Designing a minibinder against a bacterial carboxymuconolactone decarboxylase

This site on a bacterial carboxymuconolactone decarboxylase mixes greasy leucines, valines and prolines with histidines, amides and acids. A binder has to cover the nonpolar surface without stranding polar groups away from water. The candidate here is a 66-residue minibinder with two helices. Every structure and binding outcome below comes from computation, and none has been measured.

Target sequence: MPHINLPDLPGIVGLLVQYPHTAGPLNGLADALLRGPSSLTPGERETIAATVSSRNECGYCSGVHGAVADHLLHQEGKPAEHARTDPKMQALLSIAEKVRVDGRSVSGADIDLARTHGADDKAIHDTVLIAAAFSMFNRYVDGLATLTPPEPEMYAQHARTIAEGGYLRQP

Starting binder: MTEEEIYQYKKKDAQKESAEKFDEYWEIYLSNGGDLSREEFKAHYNEVMDQLFEMMWMAFEAAYLN

The predicted pose of the binder on its target:
């Protein structure tokens, strides 16, 4: 049960609906980071967001962004295991984890490794800022005890509805 | 049925569900001291709910269509 009176909507969604004055800036930051200009693909950026969220134990954020990452990576022709098999992503995720815990721990050696594997300054910038921003989002969502529905169960139900009723299903 | 047809069906269904909940969420917003007009809040609400739908669609496509 959320700590404050909210619409019965999952995760950050109830907060965004209820508090328009902060919703705009928060959505603007997320959009700029995840869909704006970058040398990292949208799937790669969503992977960073999902990994940070998983490490912060935010079930809602990890579930949503993990599923979005899987979708985008597939469209990009990349395997779901891209983060585990791509040395650039491995180096950037190591930086993201350090930022999640303590940004001061990111070292010149961490940066050099990412550059060795082809990360440019913009990719490093985006990685660091995504890690920080999603830690903020994770704390916001969890700090107010927002609702976290199970993602696979929710999608399984929708798929069965369409399969059983077709596209002419009555409400 | 094509992926685009599935998308449009699910989007219309989501919009119908969102519209059915609007008055409930409007009353919660007002009770918490909300300062937007009903029309301003509705536009904001629809934008947020459209964003939620797009995220859910991406997850659905990954799990069940691809």
């Amino acid at each position: 049960m959320p700590h404050i009176n909210l619409p019965d909507l999952p995760g950050i969604v109830g907060l965004l609906v209820q508090y328009p004055h902060t919703a705009g800036p928060l959505n603007g930051l997320a959009d700029a980071l995840l869909r704006g200009p970058s040398s990292l693909t949208p799937g790669e950026r969503e992977t960073i967001a999902a990994t940070v969220s998983s490490r912060n134990e935010c079930g809602y954020c990890s579930g949503v962004h993990g599923a979005v990452a899987d979708h985008l990576l597939h469209q990009e022709g990349k395997p779901a295991e891209h983060a585990r098999t791509d040395p650039k992503m491995q180096a950037l995720l190591s930086i993201a984890e350090k930022v999640r815990v303590d940004g001061r721990s990111v070292s010149g050696a961490d940066i050099d490794l990412a550059r060795t594997h082809g990360a440019d300054d913009k990719a490093i910038h985006d990685t660091v800022l995504i890690a920080a921003a999603f830690s903020m989002f994770n704390r916001y969502v969890d700090g107010l005890a927002t609702l976290t529905p199970p993602e696979p169960e929710m999608y399984a139900q929708h798929a069965r509805t369409i399969a059983e009723g077709g596209y002419l299903r009555q409400p | 049925m094509t992926e685009e047809e599935i998308y449009q069906y699910k989007k219309k269904d989501a919009q119908k569900e969102s519209a059915e909940k609007f008055d409930e969420y409007w009353e919660i917003y007002l009770s918490n001291g909300g300062d937007l007009s009903r029309e301003e809040f509705k536009a904001h609400y629809n934008e947020v709910m459209d964003q939620l739908f797009e995220m859910m669609w991406m997850a659905f496509e990954a799990a069940y269509l691809n």

Each trial mutates the template, meaning the best binder so far. Mutated residues always belong to the binder.

Q: In the first helix, Lys10 rests against target Ile162. What happens to binding with methionine in place of Lys10?

A: It is predicted to improve, and Met10 enters the template. The methionine lies against target Tyr155 and Ala159, while binder Met56, Phe60 and Tyr64 gain contacts nearby. An uncharged chain of similar length probably suits this largely nonpolar patch better.

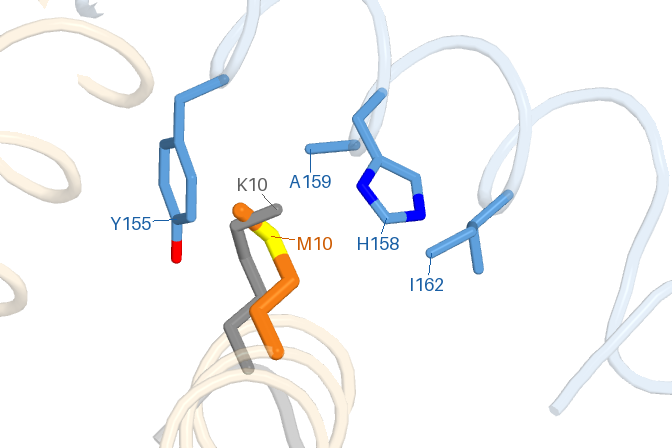
Methionine (orange) in place of Lys10 (gray), with target Tyr155, His158, Ala159 and Ile162 in blue. Dashes in these pictures mark polar contacts in a single prediction; only those that persist from model to model count as bonds in the text.

Q: Tyr9, in the first helix, touches target Ile162, while Ala63, in the second, has no steady partner. Do glutamate in place of Tyr9 and lysine in place of Ala63 disrupt association?

A: No, predicted association is promoted, and both mutations are carried forward. Neither new residue holds a steady target contact in this model. Binder Leu52 gains target Pro10, and some contacts from the previous trial lapse. These changes do not explain the gain, and neither mutation can be credited alone.

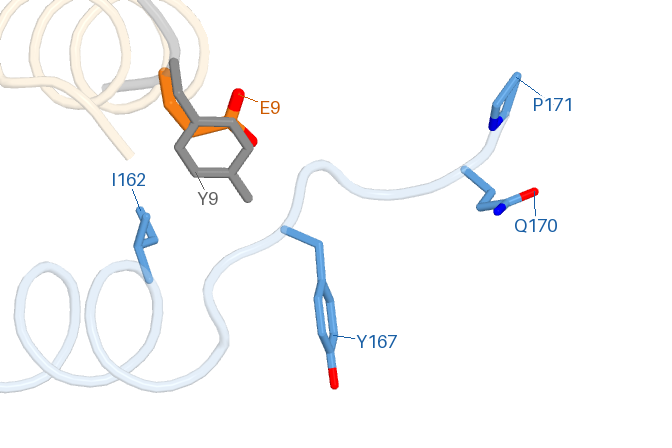
Glutamate in place of Tyr9, with target Ile162, Tyr167, Gln170 and Pro171.

Q: Leu36, in the connecting loop, touches target Pro20. His44, in the second helix, meets target Val17 and Pro20 and hydrogen-bonds to the backbone of Leu16 and Val17. Do phenylalanine in place of Leu36 and valine in place of His44 favour or disfavour binding?

A: They disfavour it in the prediction, so the template stands. Phe36 reaches target Pro20 and His21, but Val44 keeps only Pro20, and contacts around target Gln18 rearrange. Valine's side chain cannot form hydrogen bonds, a likely cost, although this trial does not separate the mutations.

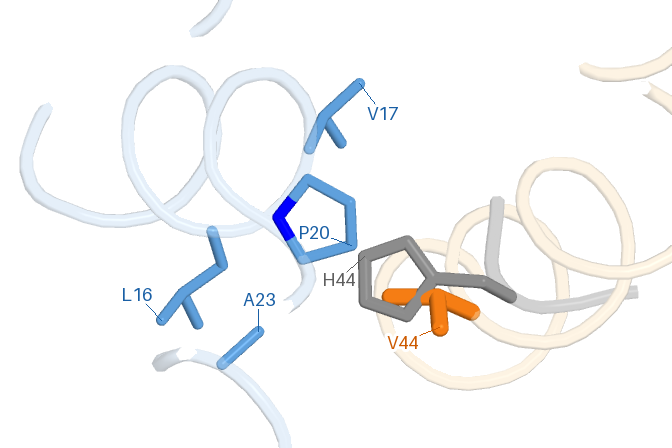
Valine in place of His44, with target Leu16, Val17, Pro20 and Ala23.

Q: Met55, in the second helix, leans on target Val64. Which direction does binding move with phenylalanine in place of Met55?

A: Nowhere much; computed binding stays about flat, and Met55 remains. The ring also meets Val64, while binder Phe60 loses target Tyr155. Either hydrophobic side chain seems adequate here.

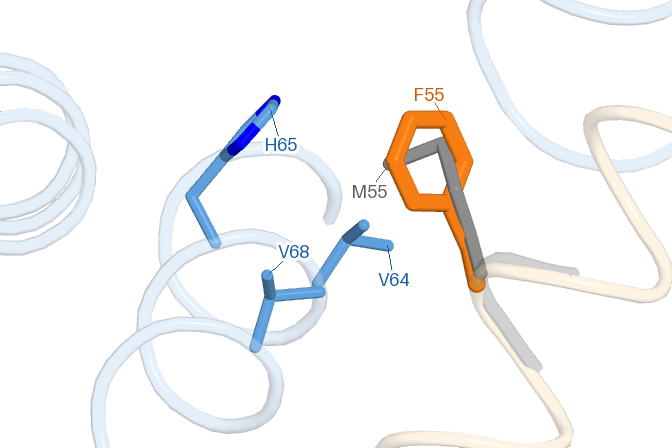
Phenylalanine in place of Met55, with target Val64, His65 and Val68.

Q: At the binder's C-terminal end, Tyr64 has no steady contact and Asn66 grazes target His74. Would lysine in place of Tyr64 and valine in place of Asn66 be worth keeping?

A: No, modelled binding declines. Neither new residue engages the target steadily, and the binder shifts position. Its Leu65 meets target His74, but Phe60 loses target Tyr155 and Glu61 loses its hydrogen bond to target His71. The cost may therefore be indirect, arising from how the helix sits.

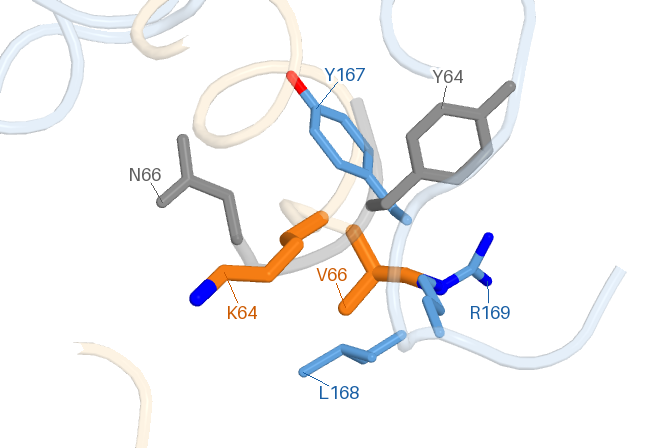
Lysine in place of Tyr64 and valine in place of Asn66, with the old binder laid onto the new pose beside target Tyr167, Leu168 and Arg169.

Q: In the second helix, Met49 touches target Leu9 and Ala62 brushes target Ala67. Is a variant with glycine in place of Met49 and leucine in place of Ala62 predicted to improve on the template?

A: No, it is a large step backward. Gly49 has no steady contact, and Leu62 lies against target Asp70. Binder His44 loses its hydrogen bond to target Val17, and Leu52 loses target Pro10. Glycine removes packing and may loosen the helix, while leucine puts a greasy group beside an acid. Either could contribute.

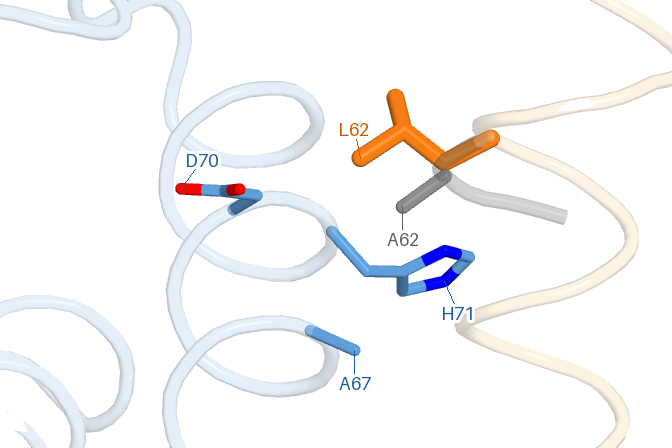
Leucine in place of Ala62, with target Ala67, Asp70 and His71.

Q: Met58, in the second helix, sits against target Val68 and His71. What happens to binding with alanine in place of Met58?

A: Nothing really; the prediction is roughly unchanged, and the template keeps Met58. Alanine touches the same residues, suggesting that methionine's extra length adds little.

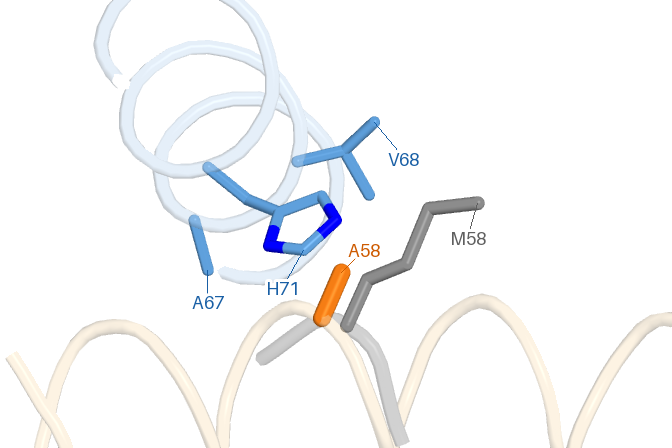
Alanine in place of Met58, with target Ala67, Val68 and His71.

Q: The N-terminal Met1 grazes target Leu168, and Val48, in the second helix, contacts target Leu16 and Val17. Do tryptophan in place of Met1 and isoleucine in place of Val48 disrupt association?

A: No, modelled association is essentially unaffected, and neither is adopted. Trp1 only skims target Arg169 and Gln170, Ile48 keeps valine's partners, and binder Glu17 gains target Met154. A loose terminus and a conservative swap plausibly leave the fit much as it is.

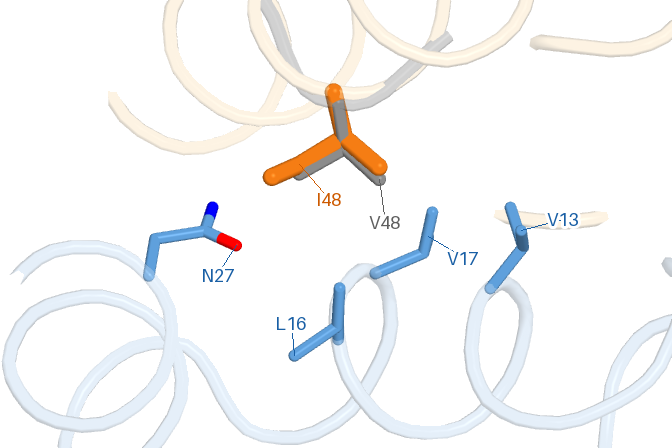
Isoleucine in place of Val48, with target Val13, Leu16, Val17 and Asn27.

Q: Ile28, in the first helix, touches target Pro7 and Gln18, while Met58 meets target Val68 and His71. Do methionine in place of Ile28 and leucine in place of Met58 favour or disfavour binding?

A: They are predicted to do neither, so the template stands. Both keep the old partners, and Met28 adds target Asn5 and Leu6. Binder Asn32 gains a hydrogen bond to target Gln18 as Tyr25 loses one to the backbone of target Asp8, so gains and losses may cancel.

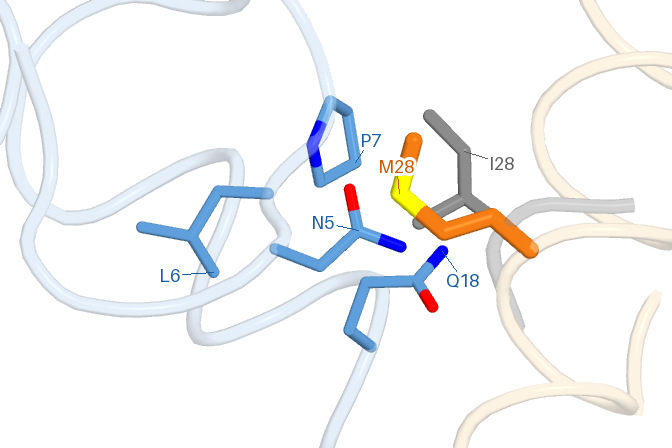
Methionine in place of Ile28, with target Asn5, Leu6, Pro7 and Gln18.

Q: Ala14, in the first helix, has no steady contact, while Glu61, in the second, touches and hydrogen-bonds to target His71. Which direction does binding move with phenylalanine in place of Ala14 and glutamine in place of Glu61?

A: Upward, by prediction, and both join the template. Phe14 lightly touches target Met154, and Gln61 preserves the interactions with His71. The ring may cover a little nonpolar surface, or the neutral amide may sit more comfortably near target Asp70, but the contacts do not settle this.

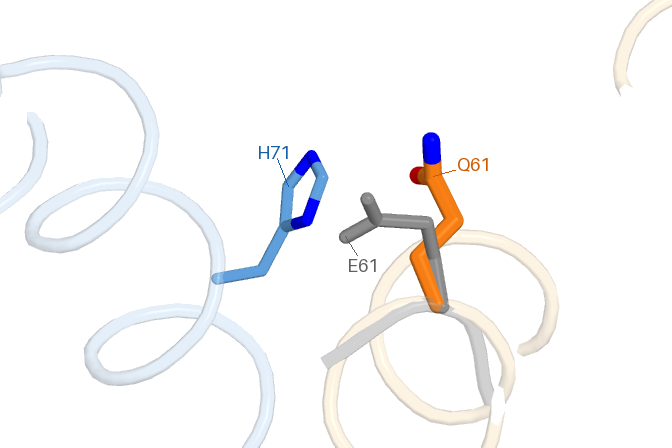
Glutamine in place of Glu61, with target His71.

Q: Asp13, in the first helix, hydrogen-bonds to target His158. His44 bonds to the backbone of target Leu16 and Val17 and rests against Val17 and Pro20. Would glutamate in place of Asp13 and valine in place of His44 be worth keeping?

A: No, predicted binding declines sharply. Glu13 has no steady contact, and Val44 retains only Pro20. Among other shifts, binder Met10 trades target Tyr155 for Ala159, and Lys63 loses a salt bridge to target Glu151 that the current template makes. Losing hydrogen bonds on both helices probably accounts for much of the decline.

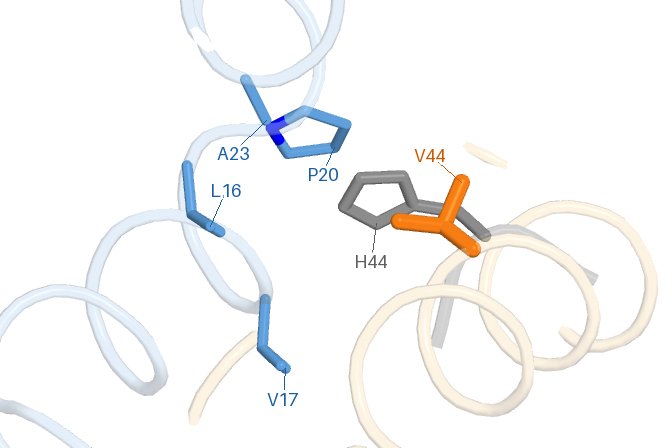
Valine in place of His44, with target Leu16, Val17, Pro20 and Ala23.

Q: The template's His44 still has those backbone hydrogen bonds and its contacts with target Val17 and Pro20. Is valine in place of His44, alone, predicted to be an improvement?

A: No, it is a step backward, and His44 stays. Valine again keeps only Pro20. This isolates the histidine's value, which probably lies in pairing with the target backbone while covering Val17. The steeper fall in the previous trial suggests that Asp13 matters too.

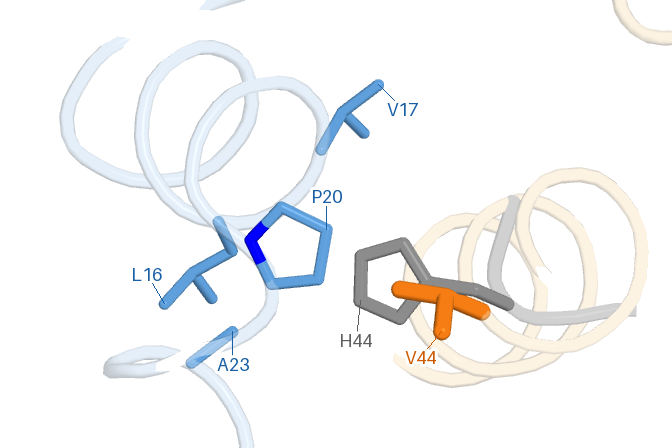
Valine in place of His44, beside target Leu16, Val17, Pro20 and Ala23.

Q: Phe60, in the second helix, makes only glancing contact with target Ala159. What happens to binding with histidine in place of Phe60?

A: Computed binding gets weaker, so Phe60 stays. His60 has no steady target contact. So small a contact change explains little, though a more polar ring may be less suited to the nonpolar surroundings.

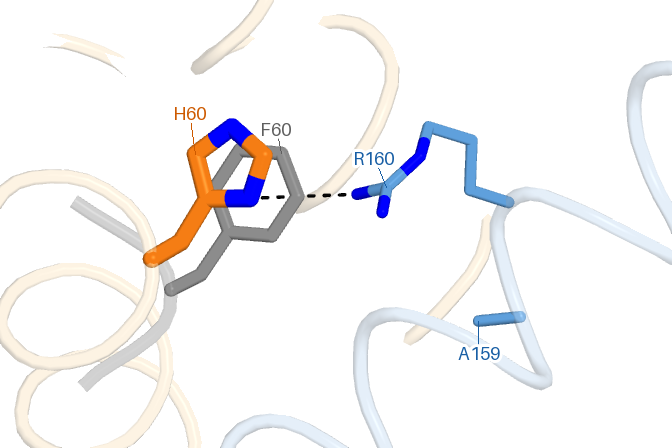
Histidine in place of Phe60, with target Ala159 and Arg160.

Q: Met49 lies against Leu9 in a target loop. Does leucine in place of Met49 disrupt association?

A: No, predicted association is about the same, and the template is unchanged. Leucine keeps the Leu9 contact, though binder Tyr25, Ile28 and Tyr29 lose their interactions with target Gln18. Unlike glycine, leucine supplies hydrophobic bulk and favours a helix, which may be all this position needs.

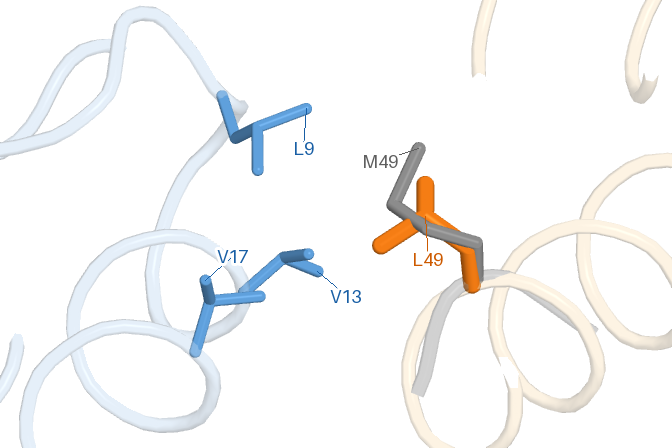
Leucine in place of Met49, with target Leu9, Val13 and Val17.

Q: Met1 now skims target Gly166, and Ile6, in the first helix, contacts target Ile162. Do isoleucine in place of Met1 and tryptophan in place of Ile6 favour or disfavour binding?

A: They do neither in the model, and are not carried forward. Ile1 has no steady partner, Trp6 covers target His158 as well as Ile162, and binder Asp35 gains a hydrogen bond to target His21. These additions may be too exposed to water to contribute much.

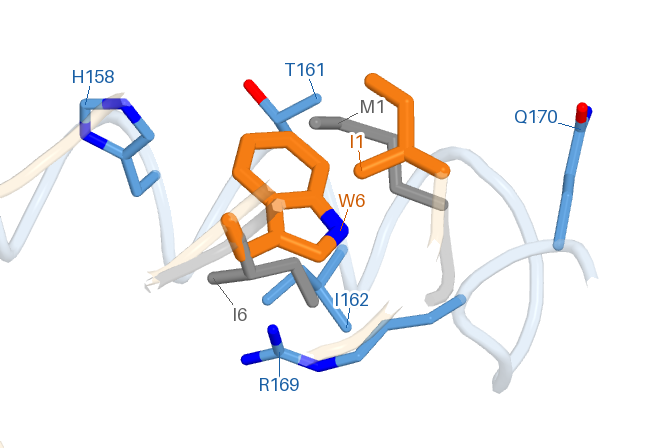
Tryptophan in place of Ile6 and isoleucine in place of Met1, with target His158, Thr161, Ile162, Arg169 and Gln170.

Q: Ala62, late in the second helix, now rests against target His71. Which direction does binding move with lysine in place of Ala62?

A: Downward, by prediction, so alanine stays. Lys62 touches target Ala67 and Asp70 and forms a salt bridge with that acid. The bridge may not repay the cost of confining and partly dehydrating a long charged chain. A preference for a small residue would also fit the earlier trial containing Leu62.

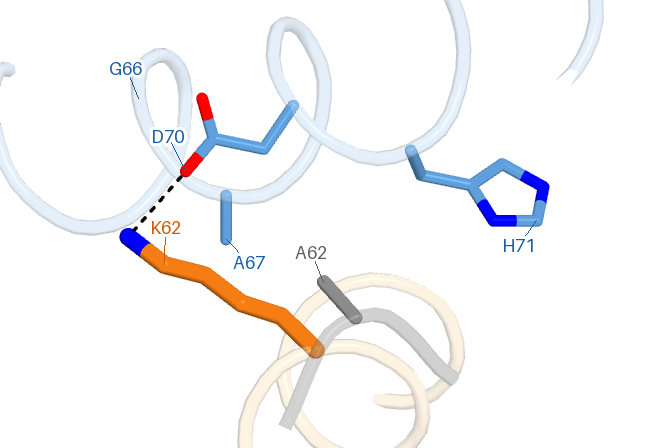
Lysine in place of Ala62, with target Gly66, Ala67, Asp70 and His71.

The best design overall is the template formed in the tenth trial, carrying Glu9, Met10, Phe14, Gln61 and Lys63. It is predicted to bind far better than the start, and its interface is modelled with confidence.

Final binder: MTEEEIYQEMKKDFQKESAEKFDEYWEIYLSNGGDLSREEFKAHYNEVMDQLFEMMWMAFQAKYLN

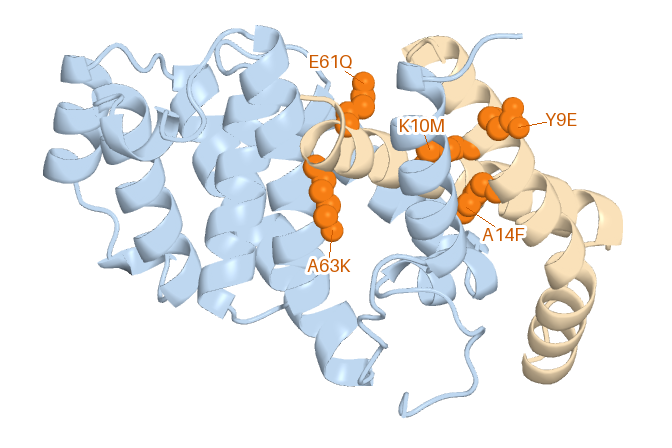
The whole final complex, with the target pale blue, the binder pale orange and side chains that differ from the start as orange spheres.

The predictions favour a binder with a broad hydrophobic face. Binder Tyr25, Ile28 and Met49 cover the target loop around Pro7 and Leu9. Binder Phe41, Tyr45, Val48 and Leu52 cover target Val13, Leu16 and Val17, while binder Met55 and Met58 meet target Val64 and Val68. Near target Tyr155 and Ala159, methionine is preferred to lysine at binder position 10, and phenylalanine to histidine at 60. Positions 49, 55 and 58 accept some other nonpolar side chains without clear gain.

Among polar contacts, the best supported is binder His44 pairing with the backbone of target Leu16 and Val17, followed by binder Asp13 with target His158. Binder Gln51, Gln61 and Lys63 also pair with target Asn27, His71 and Glu151, respectively. Glu9 with Lys63, and Phe14 with Gln61, are supported only as pairs.

The predictions argue against valine at binder position 44 and lysine at 62, where a small residue seems best. Paired mutations also counsel caution over glycine at 49, leucine at 62, glutamate at 13, and lysine at 64 with valine at 66. An extra contact, even a salt bridge, is not enough reason to expect tighter binding to this target.